Reshaping a minibinder against a ParB/Sulfiredoxin domain

The binder covers a surface where hydrophobic side chains from a strand and a helix lie among charged residues and an arginine-bearing loop. This surface belongs to a ParB/Sulfiredoxin domain-containing protein from Candidatus Shapirobacteria. All structures and binding outcomes here are computed, and none is measured.

Target sequence: MTERMVKLDKNVIFPTGYPRKESSINVGRVTRLEDLSLWDIMVDDIDGLLFVFEGNHRVGRALELAEGQEIPLDVERVSFQRKAEILAFQDKMANNGIRNYPDFIQRMQQLRKEK

Starting binder, 94 residues: DIEDFIEAIFEFLENRFPGDPAMSLILDRWKYRLKRANPEQIKEILKDLREDVKEELEEYGDPEDAKDVLKELRELLEKPYKGDGEVYKLIKLF

Structure prediction before any mutation:
């Protein structure tokens, strides 16, 4: 696992999970990228695509705030087994409406507005 | 013992959903978080784990299974840890 400067790019970075209301509200309180905690965020590198292992909501918020900027993230190359698990989970997520970070972010925004 | 309590949760879920890719990835993520957690963070982490498991089973799986699984987990944990006040408070999150 190696820390790397990662460009915030919605076409390269993918979530591994569904947005949650409390987490969506919590990260929404952060209004500047420099105020966002990057502690323990980790991503898995699969053939140049980055799948967020930890920090899904914080990376989503970073993409909302400052797409195109670079942030330091811990990047891990994955085993063949972990790759298969991530891809299977991605298919399940897509069937439930979350294909990528634009979908994840849209859902986070909706959850923040719900009473 | 907090560590034994956490291991019991993971063992139950791994045995209940053997080879499930989504559950495997969720559990690996929570092991990562808990390994780095201080004692004050454990309660919030377990609340988030409960919600991850609940949502995976309710919205993207079978809702009746979600109720049964969480009930079974709570019942499994209550008996051996009933006399441990700190662990018992954590059990009530489920």
């Amino acid at each position: 696992m190696t820390e790397r400067m990662v460009k915030l790019d919605k076409n390269v970075i993918f979530p591994t999970g569904y947005p949650r209301k409390e987490s969506s509200i919590n990260v929404g309180r952060v209004t500047r990228l420099e105020d966002l905690s990057l502690w323990d965020i980790m991503v898995d590198d699969i053939d140049g695509l980055l799948f967020v292992f930890e920090g899904n909501h914080r990376v989503g918020r970073a993409l909302e705030l400052a797409e195109g900027q670079e942030i330091p993230l811990d990047v891990e190359r994955v085993s063949f087994q972990r790759k298969a698990e991530i891809l299977a989970f991605q298919d399940k997520m897509a069937n439930n409406g979350i294909r990528n970070y634009p979908d994840f972010i849209q859902r986070m925004q909706q959850l923040r507005k719900e009473k | 013992d907090i560590e034994d309590f956490i291991e019991a949760i993971f063992e139950f879920l791994e045995n209940r959903f053997p080879g499930d890719p989504a559950m495997s990835l969720i559990l690996d993520r929570w092991k990562y978080r808990l390994k780095r957690a201080n004692p004050e963070q454990i309660k919030e982490i377990l609340k988030d784990l409960r919600e991850d498991v609940k949502e995976e089973l309710e919205e993207y799986g079978d809702p009746e299974d979600a109720k049964d699984v969480l009930k079974e987990l709570r019942e499994l944990l209550e008996k051996p840890y009933k006399g441990d006040g700190e662990v018992y408070k954590l059990i009530k999150l489920f």

The binder's second helix lies across the target's Phe53 and Phe89, while its third reaches Tyr18, Arg20 and Lys92. Each mutant is built on the running best, initially the starting binder, and compared with it. Changed residues always belong to the binder, and the partners they touch belong to the target.

Mutant 1. Ala22 rests against Phe89. If the running best acquires alanine 22 to arginine, which way does binding move? Prediction: Downward, most likely. No reliable bound arrangement emerges, perhaps because a long, charged side chain fits poorly beside the aromatic ring.

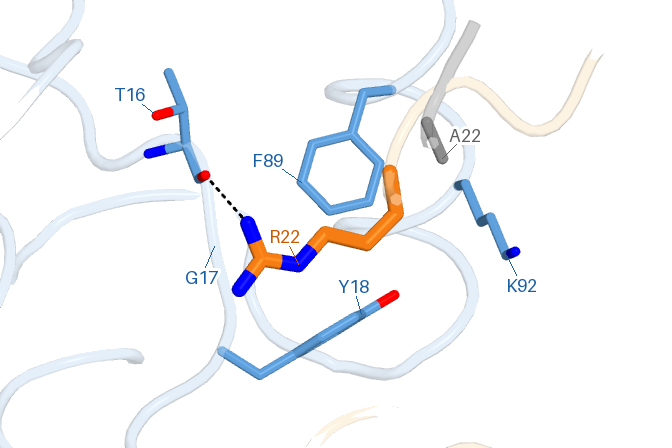
Alanine 22 to arginine near Phe89 and Lys92, with the old side chain gray, the new one orange and target residues blue. Throughout, dashed lines are the polar contacts of just the one model drawn; the text counts only contacts that most of the models share.

Mutant 2. Pro21 touches Ala88, and Glu51 touches Arg20. Do proline 21 to serine and glutamate 51 to proline strengthen binding? Prediction: No, binding weakens. The binder's placement becomes uncertain. Proline may disrupt the third helix, though either change could be responsible.

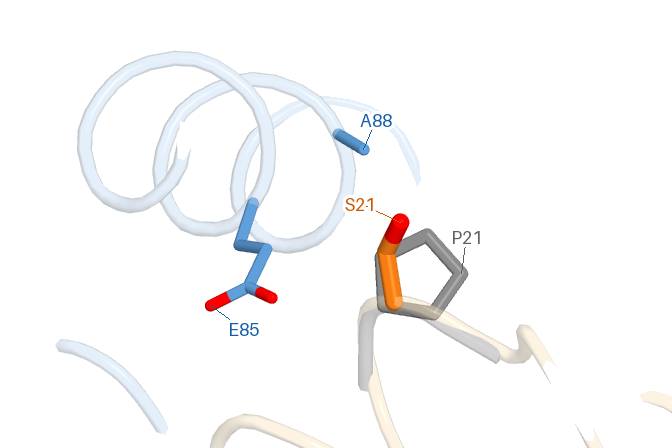
Proline 21 to serine beside the target's Glu85 and Ala88.

Mutant 3. Glu58 has no steady partner, while Tyr60 lies against Tyr18, Lys92 and Asn96. Do glutamate 58 to asparagine and tyrosine 60 to serine hurt binding? Prediction: No, the pair is essentially neutral. Asn58 stays free and Ser60 hydrogen-bonds to Lys92, which may offset the lost ring.

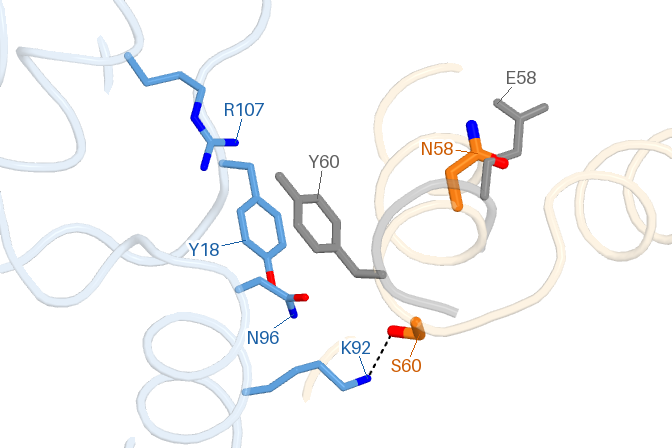
Tyrosine 60 to serine and glutamate 58 to asparagine, with the target's Tyr18, Lys92 and Asn96.

Mutant 4. Asp28 and Arg29 both touch Phe53. Asp28 also sits near the like-charged Glu85, and Arg29 hydrogen-bonds to Thr16. How do aspartate 28 to glutamine and arginine 29 to asparagine affect binding? Prediction: They erode it. No dependable complex is modelled, possibly because these polar replacements cover Phe53 less well.

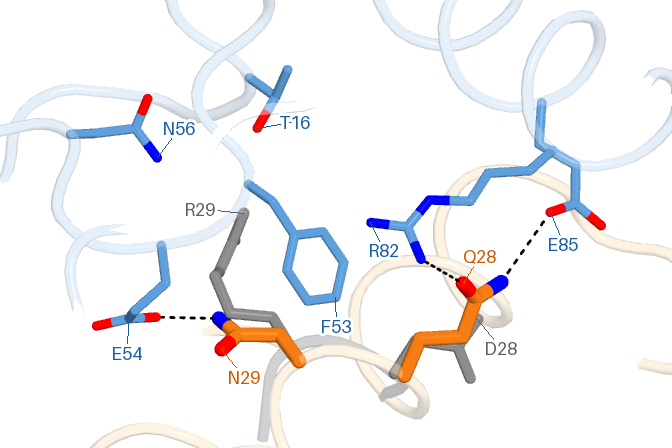
Arginine 29 to asparagine and aspartate 28 to glutamine near the target's Thr16 and Phe53.

Mutant 5. Arg29 contacts Thr16 and Phe53, and Glu55 forms a salt bridge with Arg20. Where does binding go with arginine 29 to isoleucine and glutamate 55 to leucine? Prediction: Probably nowhere. Ile29 keeps Phe53 but loses Thr16, while Leu55 leans on Arg20. Nonpolar contact may compensate for the lost polar bonds.

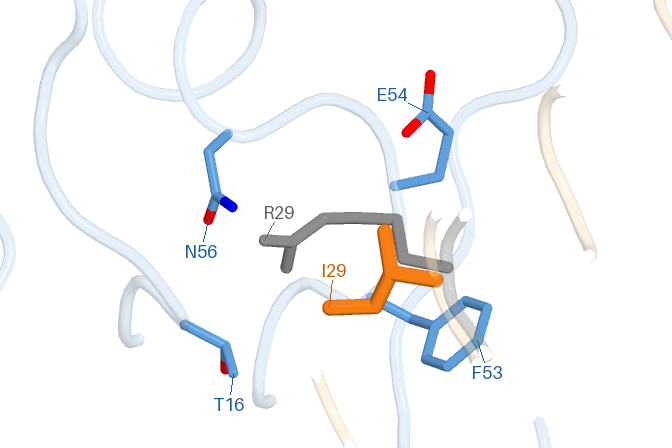
Arginine 29 to isoleucine beside the target's Thr16 and Phe53.

Mutant 6. Ala22 still sits against Phe89. Does alanine 22 to aspartate bring stronger binding? Prediction: No, binding weakens. The binder finds no convincing position. Since arginine also fares worse, this spot seems to disfavor either charge.

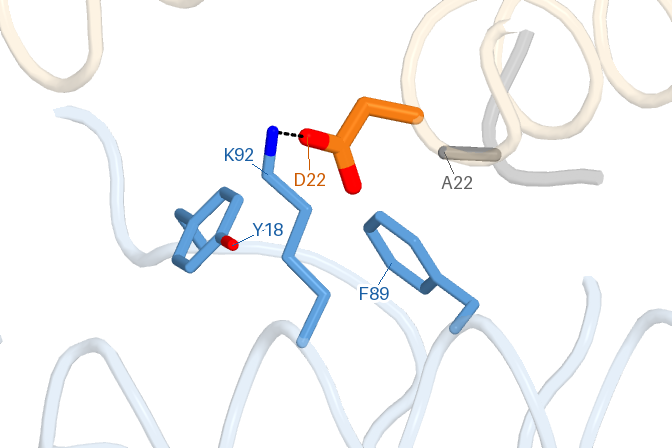
Alanine 22 to aspartate near the target's Tyr18, Phe89 and Lys92.

Mutant 7. Tyr60 touches Tyr18, Lys92 and Asn96, while Tyr88 has no lasting target contact. Do tyrosine 60 to glutamate and tyrosine 88 to arginine hurt binding? Prediction: No, there is little difference. Glu60 forms a salt bridge with Lys92, and Arg88 remains unengaged. A polar link again seems an adequate substitute for the ring.

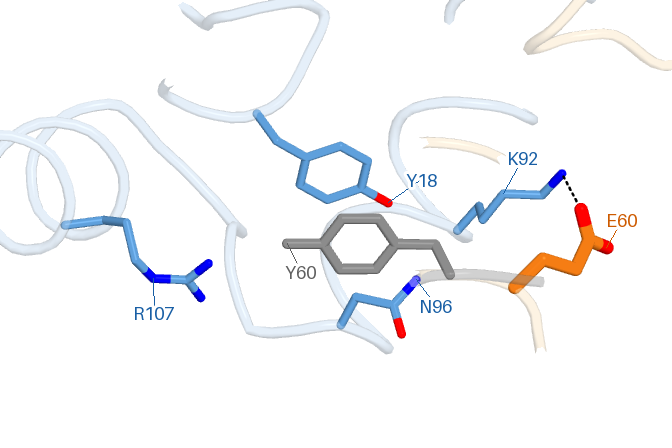
Tyrosine 60 to glutamate near the target's Tyr18, Lys92 and Asn96.

Mutant 8. Glu55 pairs with Arg20. What does glutamate 55 to isoleucine do to binding? Prediction: It boosts it, and this mutant becomes the running best. Ile55 nestles against Tyr18 and Arg20, while the binder's Asp48 gains a salt bridge to Arg20. Isoleucine probably covers the ring and the arginine's hydrocarbon stem, leaving nearby acids to satisfy the charge.

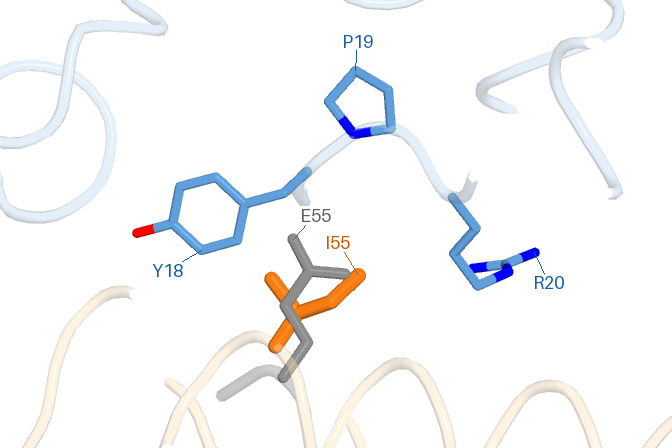
Glutamate 55 to isoleucine beside the target's Tyr18, Pro19 and Arg20.

Mutant 9. Asp48 and Asp52 both touch Arg20 and form salt bridges with it. Which way does binding move with aspartate 48 to glutamate and aspartate 52 to tyrosine? Prediction: Sharply downward. The modelled complex becomes unreliable. Lengthening one acid and replacing the other with a ring may spoil the fit around Arg20.

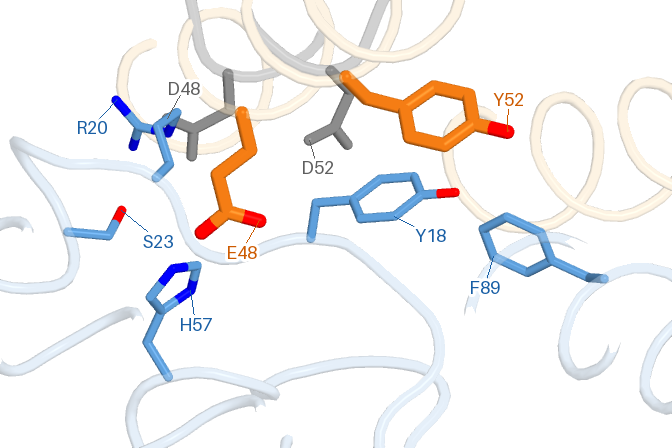
Aspartate 48 to glutamate and aspartate 52 to tyrosine around the target's Arg20.

Mutant 10. Ala22 touches Phe89, and Tyr60 now touches Tyr18 and Asn96. Do alanine 22 to threonine and tyrosine 60 to serine strengthen binding? Prediction: Yes, greatly, and both are carried forward. Thr22 keeps Phe89 and hydrogen-bonds to Lys92, which Ser60 only grazes. The binder's Ile26 also reaches Phe89, although its Asp48 lets go of Arg20. Small, uncharged threonine plausibly suits a spot between a ring and a lysine, but neither change is tested alone.

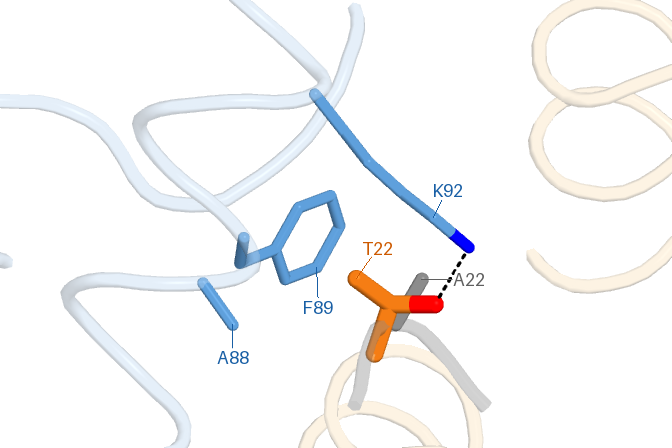
Alanine 22 to threonine beside the target's Ala88, Phe89 and Lys92.

Mutant 11. Asp28 touches Phe53 and now pairs with Arg82, while Tyr32 covers Met42, Phe53 and Glu54. Do aspartate 28 to isoleucine and tyrosine 32 to arginine hurt binding? Prediction: Yes, it suffers badly. Ile28 keeps Phe53 but loses Arg82. Arg32 keeps Met42 and forms salt bridges with Asp40 and Glu54, but leaves Phe53. The new charge pairs apparently cannot repay these losses.

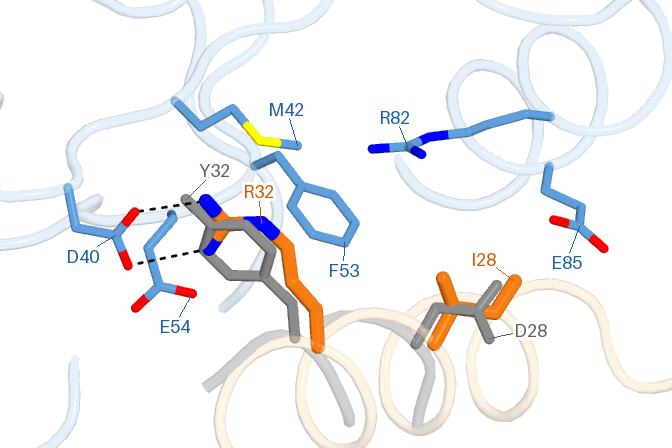
Tyrosine 32 to arginine and aspartate 28 to isoleucine, with the target's Asp40, Met42, Phe53, Glu54 and Arg82.

Mutant 12. Tyr32 lies on Met42, Phe53 and Glu54, and Glu56 pairs with Lys92. How do tyrosine 32 to tryptophan and glutamate 56 to aspartate affect binding? Prediction: They improve it, and both join the running best. Trp32 retains the old partners and adds Asp40, while Asp56 preserves the salt bridge. Broader aromatic coverage is a possible reason, though the changes are not separated.

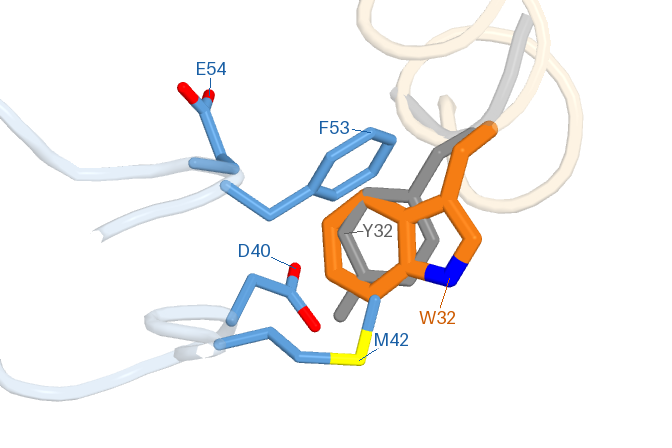
Tyrosine 32 to tryptophan against the target's Asp40, Met42, Phe53 and Glu54.

Mutant 13. Arg36 only brushes Asp40, and Ser60 now hydrogen-bonds to Lys92. Where does binding go with arginine 36 to glutamate and serine 60 to asparagine? Prediction: Steeply downward. Glu36 has no steady partner, Asn60 touches Lys92 without the hydrogen bond, and the binder's Asp28 loses Arg82. An acid near Asp40 may be unfavorable, but the contacts do not clearly explain so large a drop.

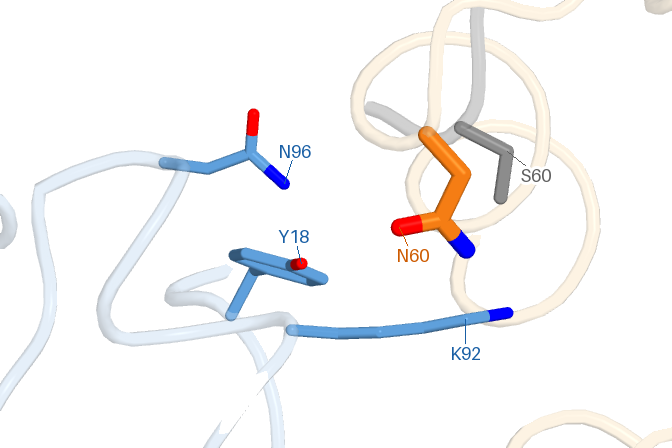
Serine 60 to asparagine near the target's Tyr18, Lys92 and Asn96.

Mutant 14. Pro21 touches Glu85 and Ala88, and Leu25 sits among Phe53, Arg82, Ile86 and Phe89. Do proline 21 to tyrosine and leucine 25 to arginine strengthen binding? Prediction: No, it weakens greatly. Tyr21 keeps the same partners. Arg25 gains hydrogen bonds to Thr16 and the Val52 backbone and a salt bridge to Asp44, but approaches the like-charged Arg82, which loses the binder's Asp28. Burying charge among hydrophobic residues may cost more than those bonds return.

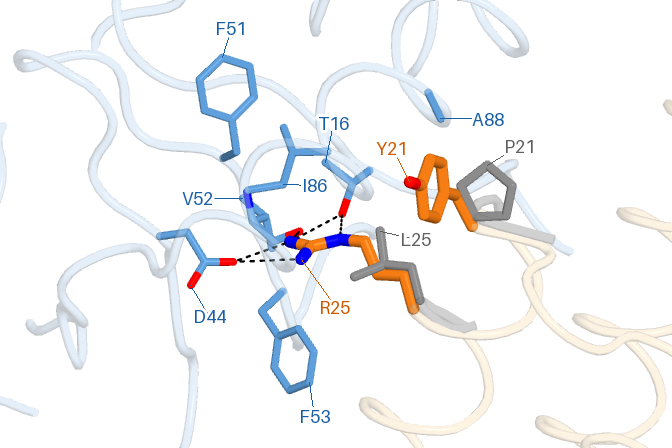
Leucine 25 to arginine and proline 21 to tyrosine, with the target's Thr16, Asp44, Phe53, Ile86 and Ala88.

Mutant 15. Neither Asp65 nor the binder's own Lys92 steadily touches the target. Do aspartate 65 to alanine and lysine 92 to glycine hurt binding? Prediction: No, they are essentially neutral, probably because both positions stay outside the interface.

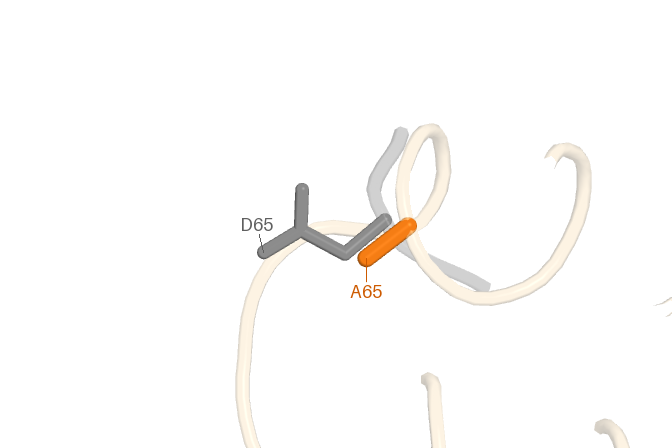
Aspartate 65 to alanine, with no target residue close enough to draw.

Mutant 16. Asp56 pairs with Lys92, while Glu59 touches Tyr18, bonds through its backbone to Asn96 and pairs with Arg107. What do aspartate 56 to glutamate and glutamate 59 to valine do to binding? Prediction: They leave it much as it is. Glu56 keeps the salt bridge, and Val59 touches Tyr18 and Asn96 without the polar bonds, suggesting that those bonds are dispensable.

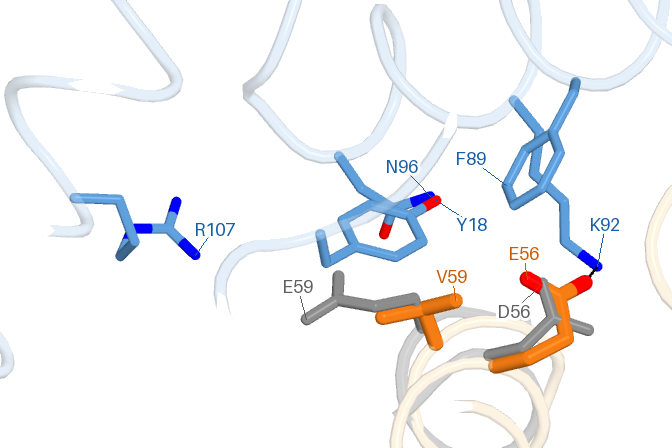
Glutamate 59 to valine and aspartate 56 to glutamate near the target's Tyr18, Lys92, Asn96 and Arg107.

Mutant 17. Arg29 lies on Phe53 and hydrogen-bonds to Thr16 and the Phe53 backbone, while Asp48 again pairs with Arg20. Which way does binding move with arginine 29 to isoleucine and aspartate 48 to methionine? Prediction: Far downward. No trustworthy binding geometry remains. Ile29 is tolerated in mutant 5, which casts suspicion on losing Asp48, but the background and accompanying change differ.

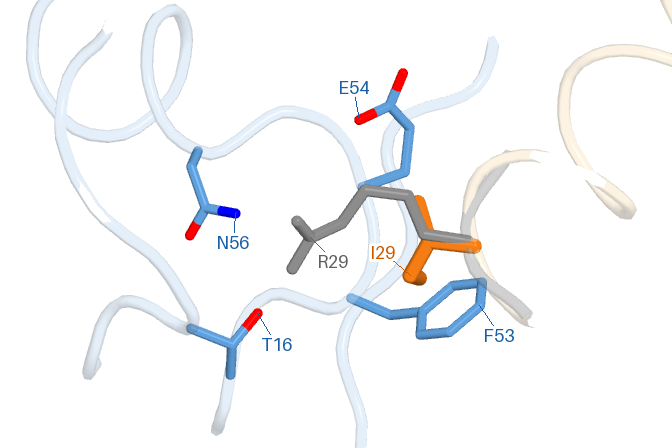
Arginine 29 to isoleucine, laid onto the earlier design's pose near the target's Thr16 and Phe53.

Mutant 18. Ser24 makes only glancing contact with Glu85. Does serine 24 to asparagine strengthen binding? Prediction: No, it roughly matches the running best. Asn24 is just as marginal, so the position probably contributes little.

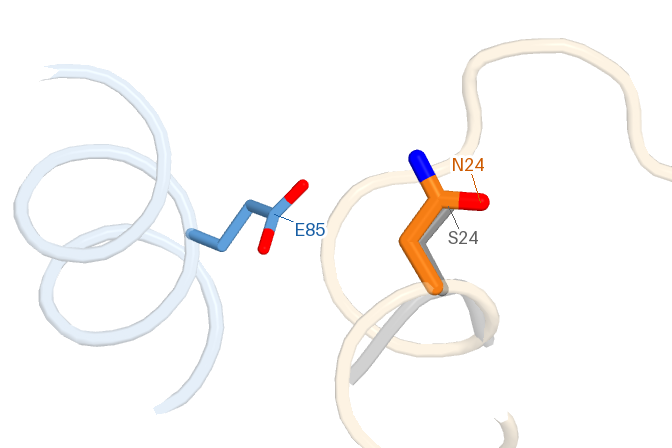
Serine 24 to asparagine beside the target's Glu85.

The best design overall is mutant 12, carrying Thr22, Trp32, Ile55, Asp56 and Ser60. Its interface is modelled with confidence, and it is predicted to bind far better than the starting binder.

Final binder: DIEDFIEAIFEFLENRFPGDPTMSLILDRWKWRLKRANPEQIKEILKDLREDVKIDLEESGDPEDAKDVLKELRELLEKPYKGDGEVYKLIKLF

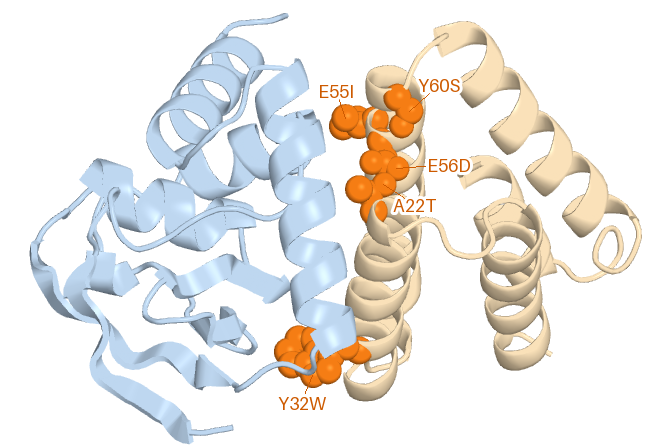
The whole final complex, with the target pale blue, the binder pale orange and side chains that differ from the start as orange spheres.

The predictions favor hydrophobic cover over the target's Met42, Phe53, Ile86 and Phe89, supplied by the binder's Leu25, Ile26 and a large aromatic at 32. Binder position 22 suits a small, uncharged residue such as threonine, and 55 suits isoleucine against the target's Tyr18 and Arg20, the only gain traced to a single change.

Around this core, they favor keeping the binder's Asp48 and Asp52 at Arg20, Asp28 at Arg82, Arg29 at Thr16, and an acid at 56 with serine at 60 facing Lys92, though this evidence comes from paired changes. Binder positions 24 and 59 appear more forgiving. The predictions argue against charge at 22 and, less directly, against arginine at 25 or 32, an acid at 36 and proline at 51. New salt bridges appear to be a poor exchange for a well-fitted hydrophobic core.